Side-chain substitutions in a minibinder for a WbqC-like protein

The starting design was a 77-residue minibinder that lay against its target, a WbqC-like protein from Bacteroidia, making most of its contacts through its third helix and the long loop that followed. All structures and binding outcomes here are computed predictions, not measurements, and only experiments could confirm them.

Target sequence: MTVGIMQPYFMPYIGYFQLIKSVDKYVVYDDVNYIKGGWVSRNNLLINGEKQMFTIVLKGASPNKLFNEIEIGDDFKKLMKTLHMNYSKSSNFEETMALMEKIISFPNKQLPLFIANSFREILGYLSIDTEIIMSSNIQKDNTLKGKDKVLNICNILGADTYYNAIGGQELYSKKEFKEHNITLSFIETIIQPYAQMHNTNFVPGLSIIDVLMNNSKQNVNLLLDSFVLR

Starting binder: PPLSRKEIKEHIRAVLQNDDPDENAATMLFLLADAEALGDDRMAQLSKEMYFIYLPPGEQANVSADSLEEILNSPDD

The predicted pose of the binder on its target:
Amino acid sequence: MTVGIMQPYFMPYIGYFQLIKSVDKYVVYDDVNYIKGGWVSRNNLLINGEKQMFTIVLKGASPNKLFNEIEIGDDFKKLMKTLHMNYSKSSNFEETMALMEKIISFPNKQLPLFIANSFREILGYLSIDTEIIMSSNIQKDNTLKGKDKVLNICNILGADTYYNAIGGQELYSKKEFKEHNITLSFIETIIQPYAQMHNTNFVPGLSIIDVLMNNSKQNVNLLLDSFVLR
Amino acid sequence: PPLSRKEIKEHIRAVLQNDDPDENAATMLFLLADAEALGDDRMAQLSKEMYFIYLPPGEQANVSADSLEEILNSPDD
Repeated sequence: MTVGIMQPYFMPYIGYFQLIKSVDKYVVYDDVNYIKGGWVSRNNLLINGEKQMFTIVLKGASPNKLFNEIEIGDDFKKLMKTLHMNYSKSSNFEETMALMEKIISFPNKQLPLFIANSFREILGYLSIDTEIIMSSNIQKDNTLKGKDKVLNICNILGADTYYNAIGGQELYSKKEFKEHNITLSFIETIIQPYAQMHNTNFVPGLSIIDVLMNNSKQNVNLLLDSFVLR
Repeated sequence: PPLSRKEIKEHIRAVLQNDDPDENAATMLFLLADAEALGDDRMAQLSKEMYFIYLPPGEQANVSADSLEEILNSPDD
């Protein structure tokens, strides 16, 4: 049984969904510290043909809060207008906008619950069966930190395998995880270009929104399989 | 010479108010080097964790800065 764990990011990079699809259970890490100025509430889109950042507004964000103590404070009008203006010529525009409307209309504005719902909506749209679990709903030792908290979650869930995003190679030891009877692997995305409206050069590293706008469900699923395990 | 412990904490507080993740990652990498030069292992660990939090898509990891408040509230010396 394979587990993945990540902080809740709004409409993240495709590698995030490659992780979600590749595991049996995906844990939304809602009971760890929120750090402002990262990638939780922002990502990149094609805006005027260039890679540009969008940001959603958060309410109550501060360095001393857990993710589950923060709320969405955005009405999404700016984001939806940006999408209409920049993606109206994309091959999958109407389906993606309909999906976005479902996501942004979710009534619970607690940040990790809102994001977890967005993951469930996207997974349902793509017919992906991964179970989404909130870390705060797991009865566990919340005094543990770092890798020890990850290992505790994995043990409670009965995992024998843990996948991390590729940056984890610098932070986590396969040997140490193996000592706890867990095989540790890292997801490394293989970049596969796709048509981005009429843009002549493929721009990688964008939000999952760009992927959904420019690809059929079937091709999104193929892109989600385009990774290697390290 | 490397920044003092007080100066590193001041820069961390500034990073926490800055909305540019690429600038933040670069700053945390410099603060990691300064913390290591001081031999401050707890500050170095925090700086490394924050560096990985700010890394761009495709380089991310599951990491959190659990000692941030404790370290910022600790004595400067």

On the third helix, binder K48 and F52 rested against target L171, while I53 and Y54 covered target I35. The loop ran past target W39 and G167 and placed binder N62 among target I5, Q7, Y29 and Y162. Nearer the N-terminus, binder L16 touched target I35 and P63, and binder D19 formed a salt bridge with target R42. Each mutant was made from the best design so far, the incumbent, and compared with it.

The first mutant carried A61M, in the loop, where alanine had lain against target G167. The modelled interaction got weaker. Methionine reached further, to target G168 and L171, but the backbone hydrogen bonds from binder Q60 to target G167 and from binder N62 to target N164 disappeared. The larger side chain probably displaced the loop.

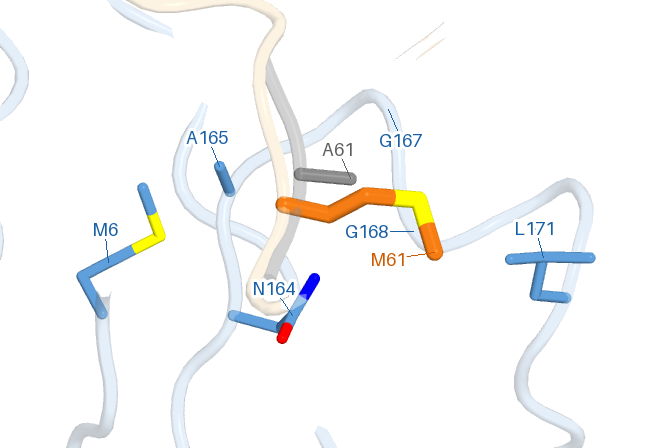
A61M near target G167, G168 and L171, with the old side chain in gray, the new one in orange and target residues in blue. These views use one predicted model apiece and draw its polar contacts as dashes; the text counts only contacts that most of the models share.

Q60D replaced a glutamine that touched target Y9 and shared a backbone hydrogen bond with target G167. Predicted affinity decreased. Aspartate kept the hydrogen bond but lost Y9, and binder N62 lost its contacts with target Y29 and N164. Shorter reach or the negative charge could have been responsible.

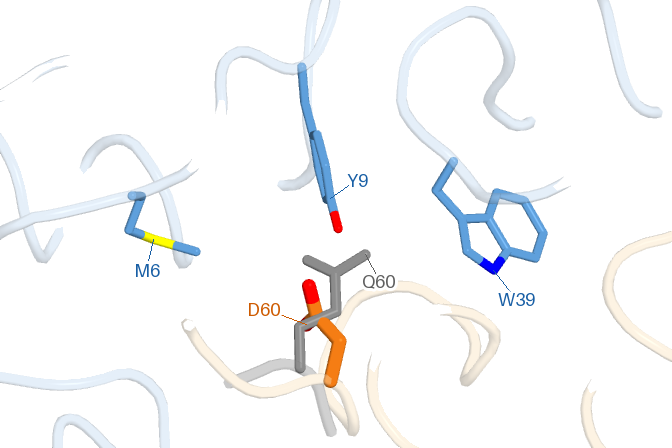
Q60D with target M6, Y9 and W39.

Q60N exchanged the same glutamine, beside target Y9 and G167, for a shorter amide. Predicted binding was essentially unchanged, and the starting design remained the incumbent. Asparagine also kept the backbone bond and lost Y9, so that contact seemed dispensable. Since asparagine and aspartate are nearly the same size, charge was the likelier reason for the earlier decline.

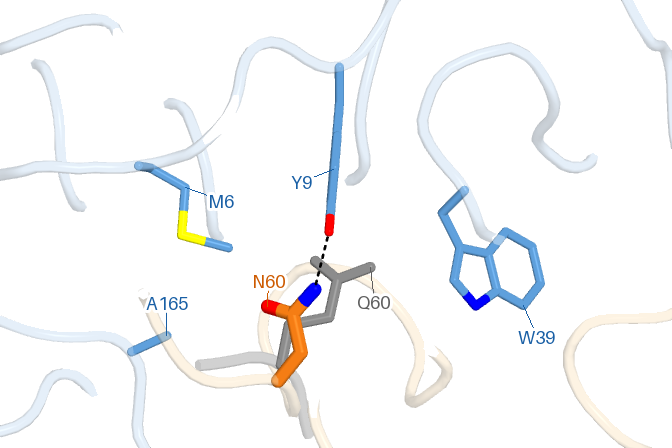
Q60N with target M6, Y9, W39 and A165.

N62Q lengthened an asparagine that touched target I5 and Y29. Its side chain had hydrogen-bonded to target Q7, Y162 and the I5 backbone, and its own backbone to target N164 and Y172. This mutant was a better predicted binder and became the incumbent. Glutamine gave up the original side-chain bonds, formed one to Y172, added contact with target M6 and preserved the backbone bonds. It may have fitted the site more comfortably; evidently the asparagine's polar network was not required.

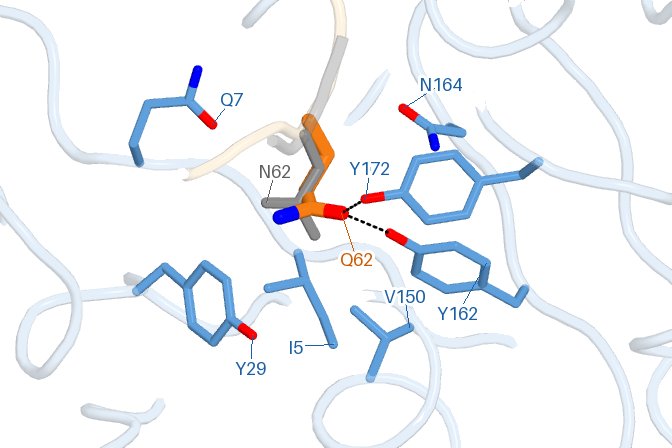
N62Q among target I5, Q7, Y29, Y162, N164 and Y172.

The next mutant combined N18H and A61H. Binder N18 had only grazed target G37, whereas A61 lay against target G167 and now hydrogen-bonded through its backbone to target Q7. Predicted affinity decreased sharply. H18 stayed marginal, H61 lost the bond to Q7, and binder L16, D19 and K48 also lost contacts. Crowding at position 61 would agree with the methionine result, although the two substitutions were not separated.

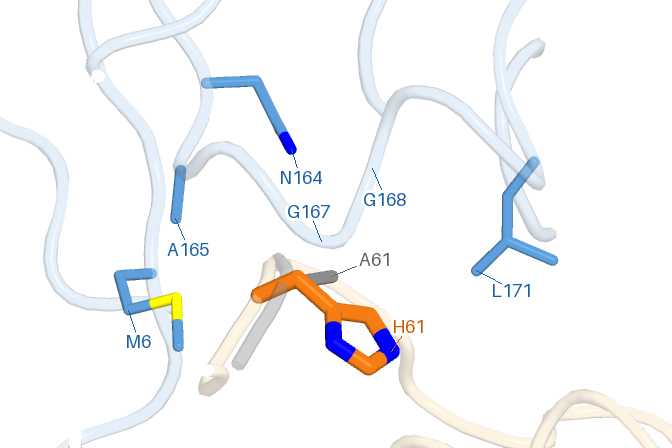
A61H with target M6, N164, G167, G168 and L171.

I53E and L55F were introduced together. Binder I53 had leaned on target I35, and the backbone of L55 had hydrogen-bonded to target W39. The mutant was far less likely to bind, by the model. It could not be placed reliably on the target, so no new contacts could be read. A charge against nonpolar I35 or a bulky ring at the start of the loop might each have been disruptive.

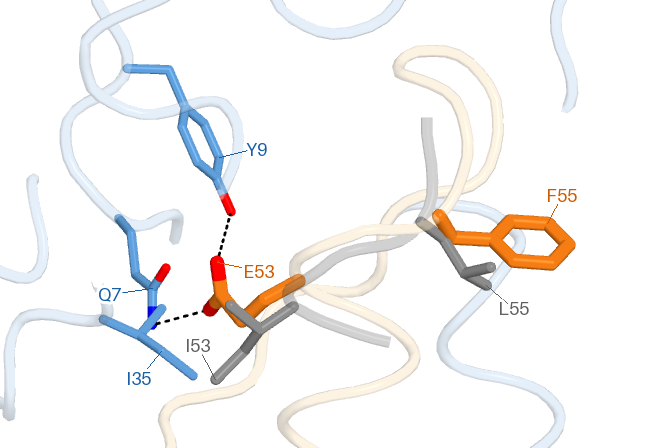
I53E and L55F with target Q7, Y9 and I35.

L16R altered a first-helix leucine that spanned target I35 and P63. The substitution was predicted to diminish binding. Arginine still touched P63 and hydrogen-bonded to its backbone, but it left I35, and binder D19, Q60 and A61 also lost contacts. A new polar bond apparently did not repay the loss of hydrophobic cover on I35.

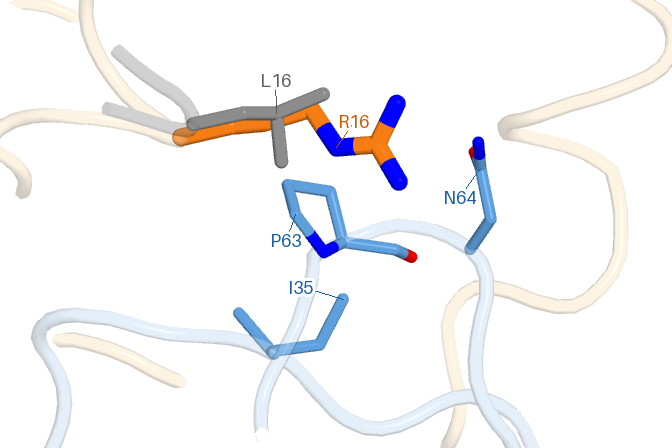
L16R beside target I35, P63 and N64.

A65S added a hydroxyl to a loop alanine that touched target I35 and hydrogen-bonded through its backbone to target N33. The result was a poorer predicted binder. Serine retained both interactions, and binder M50 and D66 even gained contacts, so the contact pattern did not explain the decline. Partly burying an unpaired hydroxyl was one possible cost.

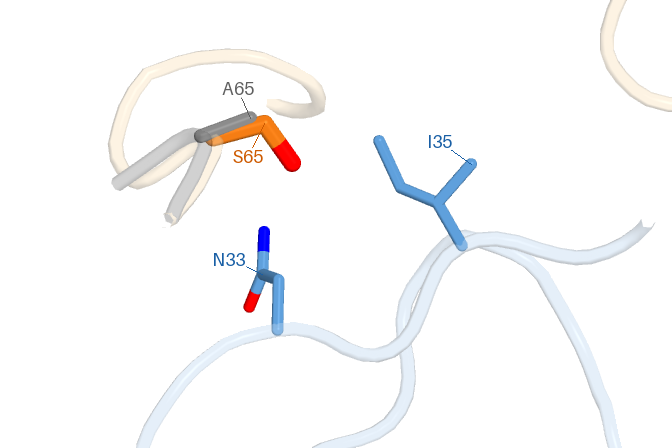
A65S beside target N33 and I35.

Q62G was then paired with E69D. Binder Q62 had contacted target I5, M6 and Y29 and hydrogen-bonded to N164 and Y172, while binder E69, on the fourth helix, merely brushed target N64. The modelled interaction got stronger, and this mutant became the incumbent, carrying both substitutions forward. Glycine kept only the backbone bond to N164, and D69 formed a hydrogen bond to target N33, which binder A65 released. Binder S64 now reached target Y29, and binder P21 reached target G38. Glycine's flexibility may have let the loop settle, or the aspartate may have supplied a useful anchor; neither was tested alone.

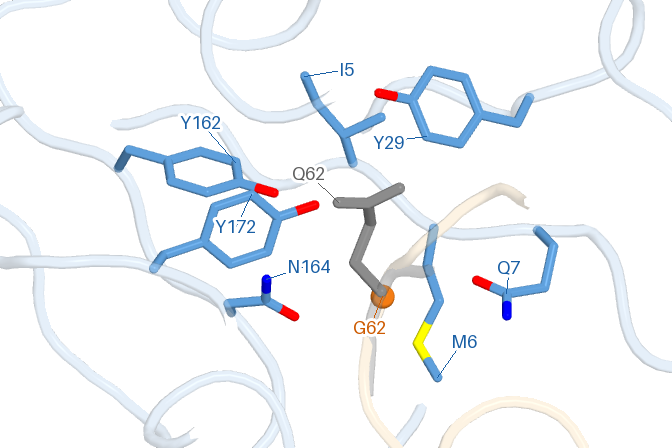
Q62G among target I5, M6, Q7, Y29, N164 and Y172.

Another mutant joined F52N with D66S. The ring of binder F52 had covered target G167, E170 and L171. Binder D66 had touched target K145, hydrogen-bonded to the G146 backbone and formed a salt bridge with K149. Together the substitutions were predicted to diminish binding greatly. N52 hydrogen-bonded to the G167 backbone but lay against only L171, S66 retained only K145, and binder L16 came away from the target. Losing the aromatic surface, the charge pair or both probably accounted for the drop.

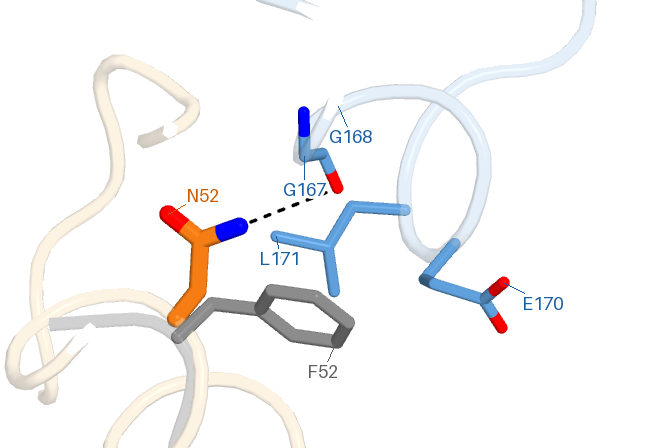
F52N with target G167, G168, E170 and L171.

F52Y added a hydroxyl to the ring that covered target G167, E170 and L171. Predicted affinity stayed about level, and the incumbent was kept. Tyrosine made the same contacts, suggesting that the ring did the work and the hydroxyl was simply accommodated.

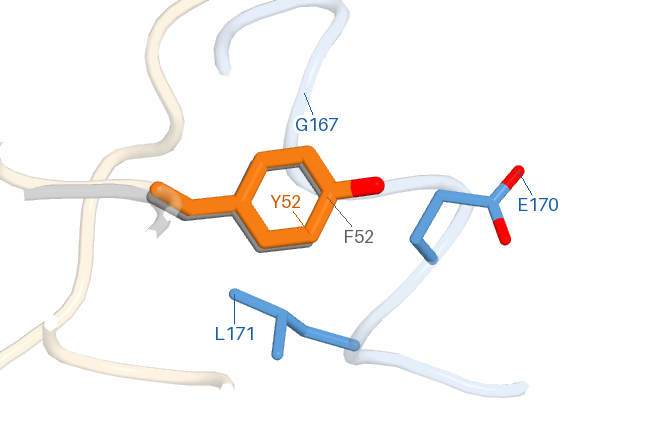
F52Y against target G167, E170 and L171.

V63T changed a loop valine that touched target L171 and hydrogen-bonded through its backbone to target Q7. By the model, the mutant was about as likely to bind as the incumbent, and it was not retained. Threonine, similar in shape, preserved both interactions and added a hydrogen bond to target Y172. That gain may have been offset by the cost of stripping water from the hydroxyl, or by the backbone bonds lost at binder D19 and A61.

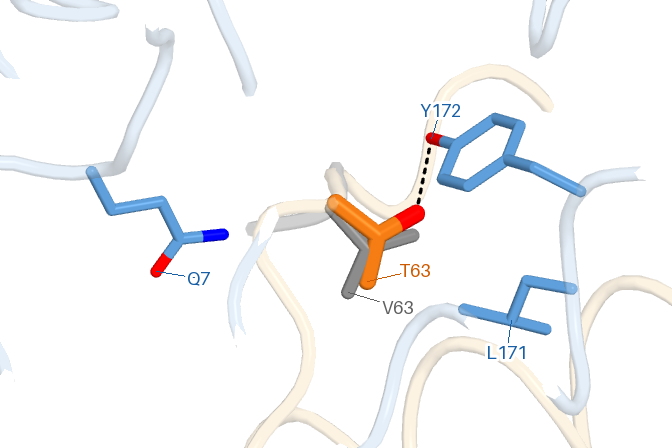
V63T with target Q7, L171 and Y172.

D22E extended a second-helix aspartate that had only glancing contact with target W39. The modelled interaction hardly changed, and the incumbent stood. Glutamate found no lasting partner, and although binder P21 slipped off target G38, position 22 seemed too peripheral to matter much.

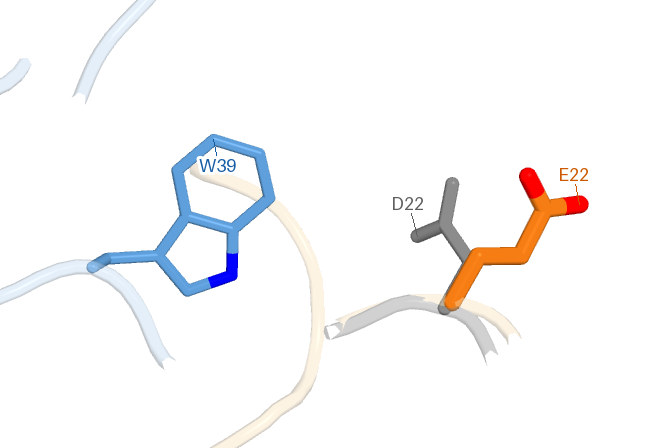
D22E near target W39.

D22E and F52Y were also combined, replacing the aspartate at the edge of target W39 and the ring over target G167, E170 and L171. Predicted binding was comparable to that of the incumbent, which stayed in place. E22 again had no steady partner and Y52 kept the ring's contacts, so the substitutions appeared as neutral together as apart.

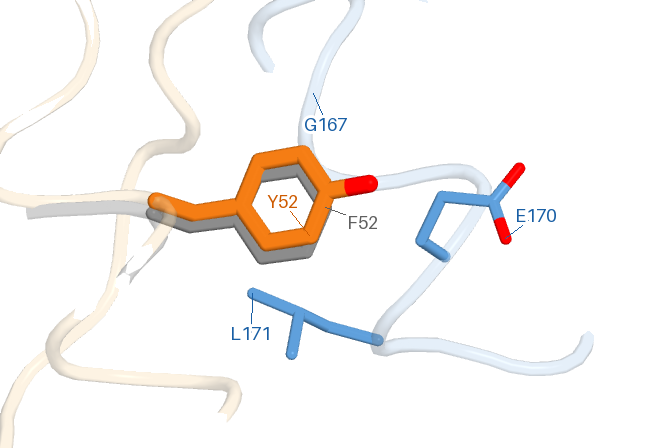
F52Y with target G167, E170 and L171.

P21E replaced a second-helix proline that nestled against target G38 and W39. Predicted affinity decreased. Glutamate still touched W39 and formed a salt bridge with target R42, but it left G38, and binder Y54 lost both its contact with G38 and its backbone bond to W39. The compact, rigid proline probably helped seat this target loop in a way that the new charge pair could not replace.

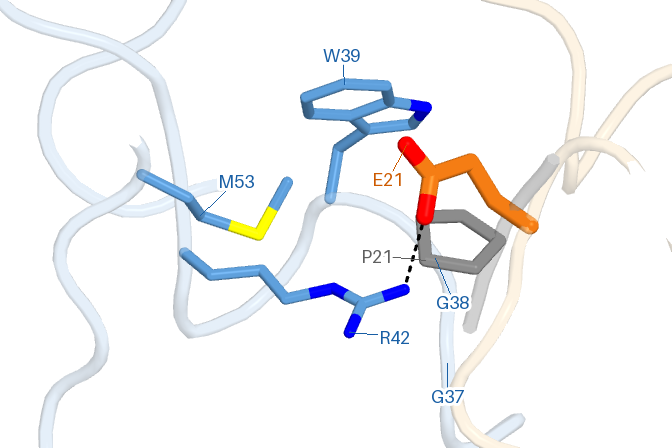
P21E with target G37, G38, W39, R42 and M53.

The best design overall was therefore the Q62G and E69D mutant. It differed from the start by N62G and E69D, had a confidently modelled interface, and was a far better predicted binder.

Final binder: PPLSRKEIKEHIRAVLQNDDPDENAATMLFLLADAEALGDDRMAQLSKEMYFIYLPPGEQAGVSADSLDEILNSPDD

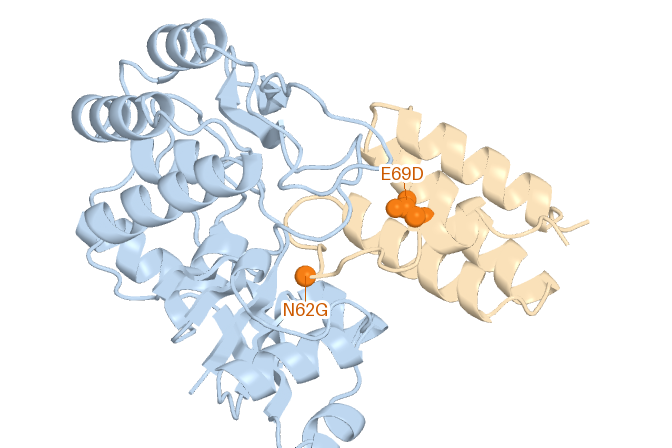
The final complex, with the target in pale blue, the binder in pale orange and the side chains that differ from the start as orange spheres.

Taken together, the predictions favored nonpolar cover on target I35, supplied by binder L16, I53 and Y54, and proline at binder position 21 against target G38 and W39. They favored an aromatic ring, phenylalanine or tyrosine, at position 52 over target G167, E170 and L171, and aspartate at position 66 beside target K145 and K149. The cases for I53, F52 and D66 rested on paired substitutions and were less certain.

The binder loop was held largely by backbone hydrogen bonds to target Q7, W39, G167 and N164. Here the predictions favored a neutral amide at position 60, a small alanine at 61, valine or threonine at 63, and glycine at 62 together with aspartate at 69. They argued against a negative charge at 60 or 21, bulk at 61, arginine at 16 and serine at 65. An added hydrogen bond or salt bridge was no guarantee of higher predicted affinity, especially when it came at the expense of nonpolar contact or existing backbone bonds.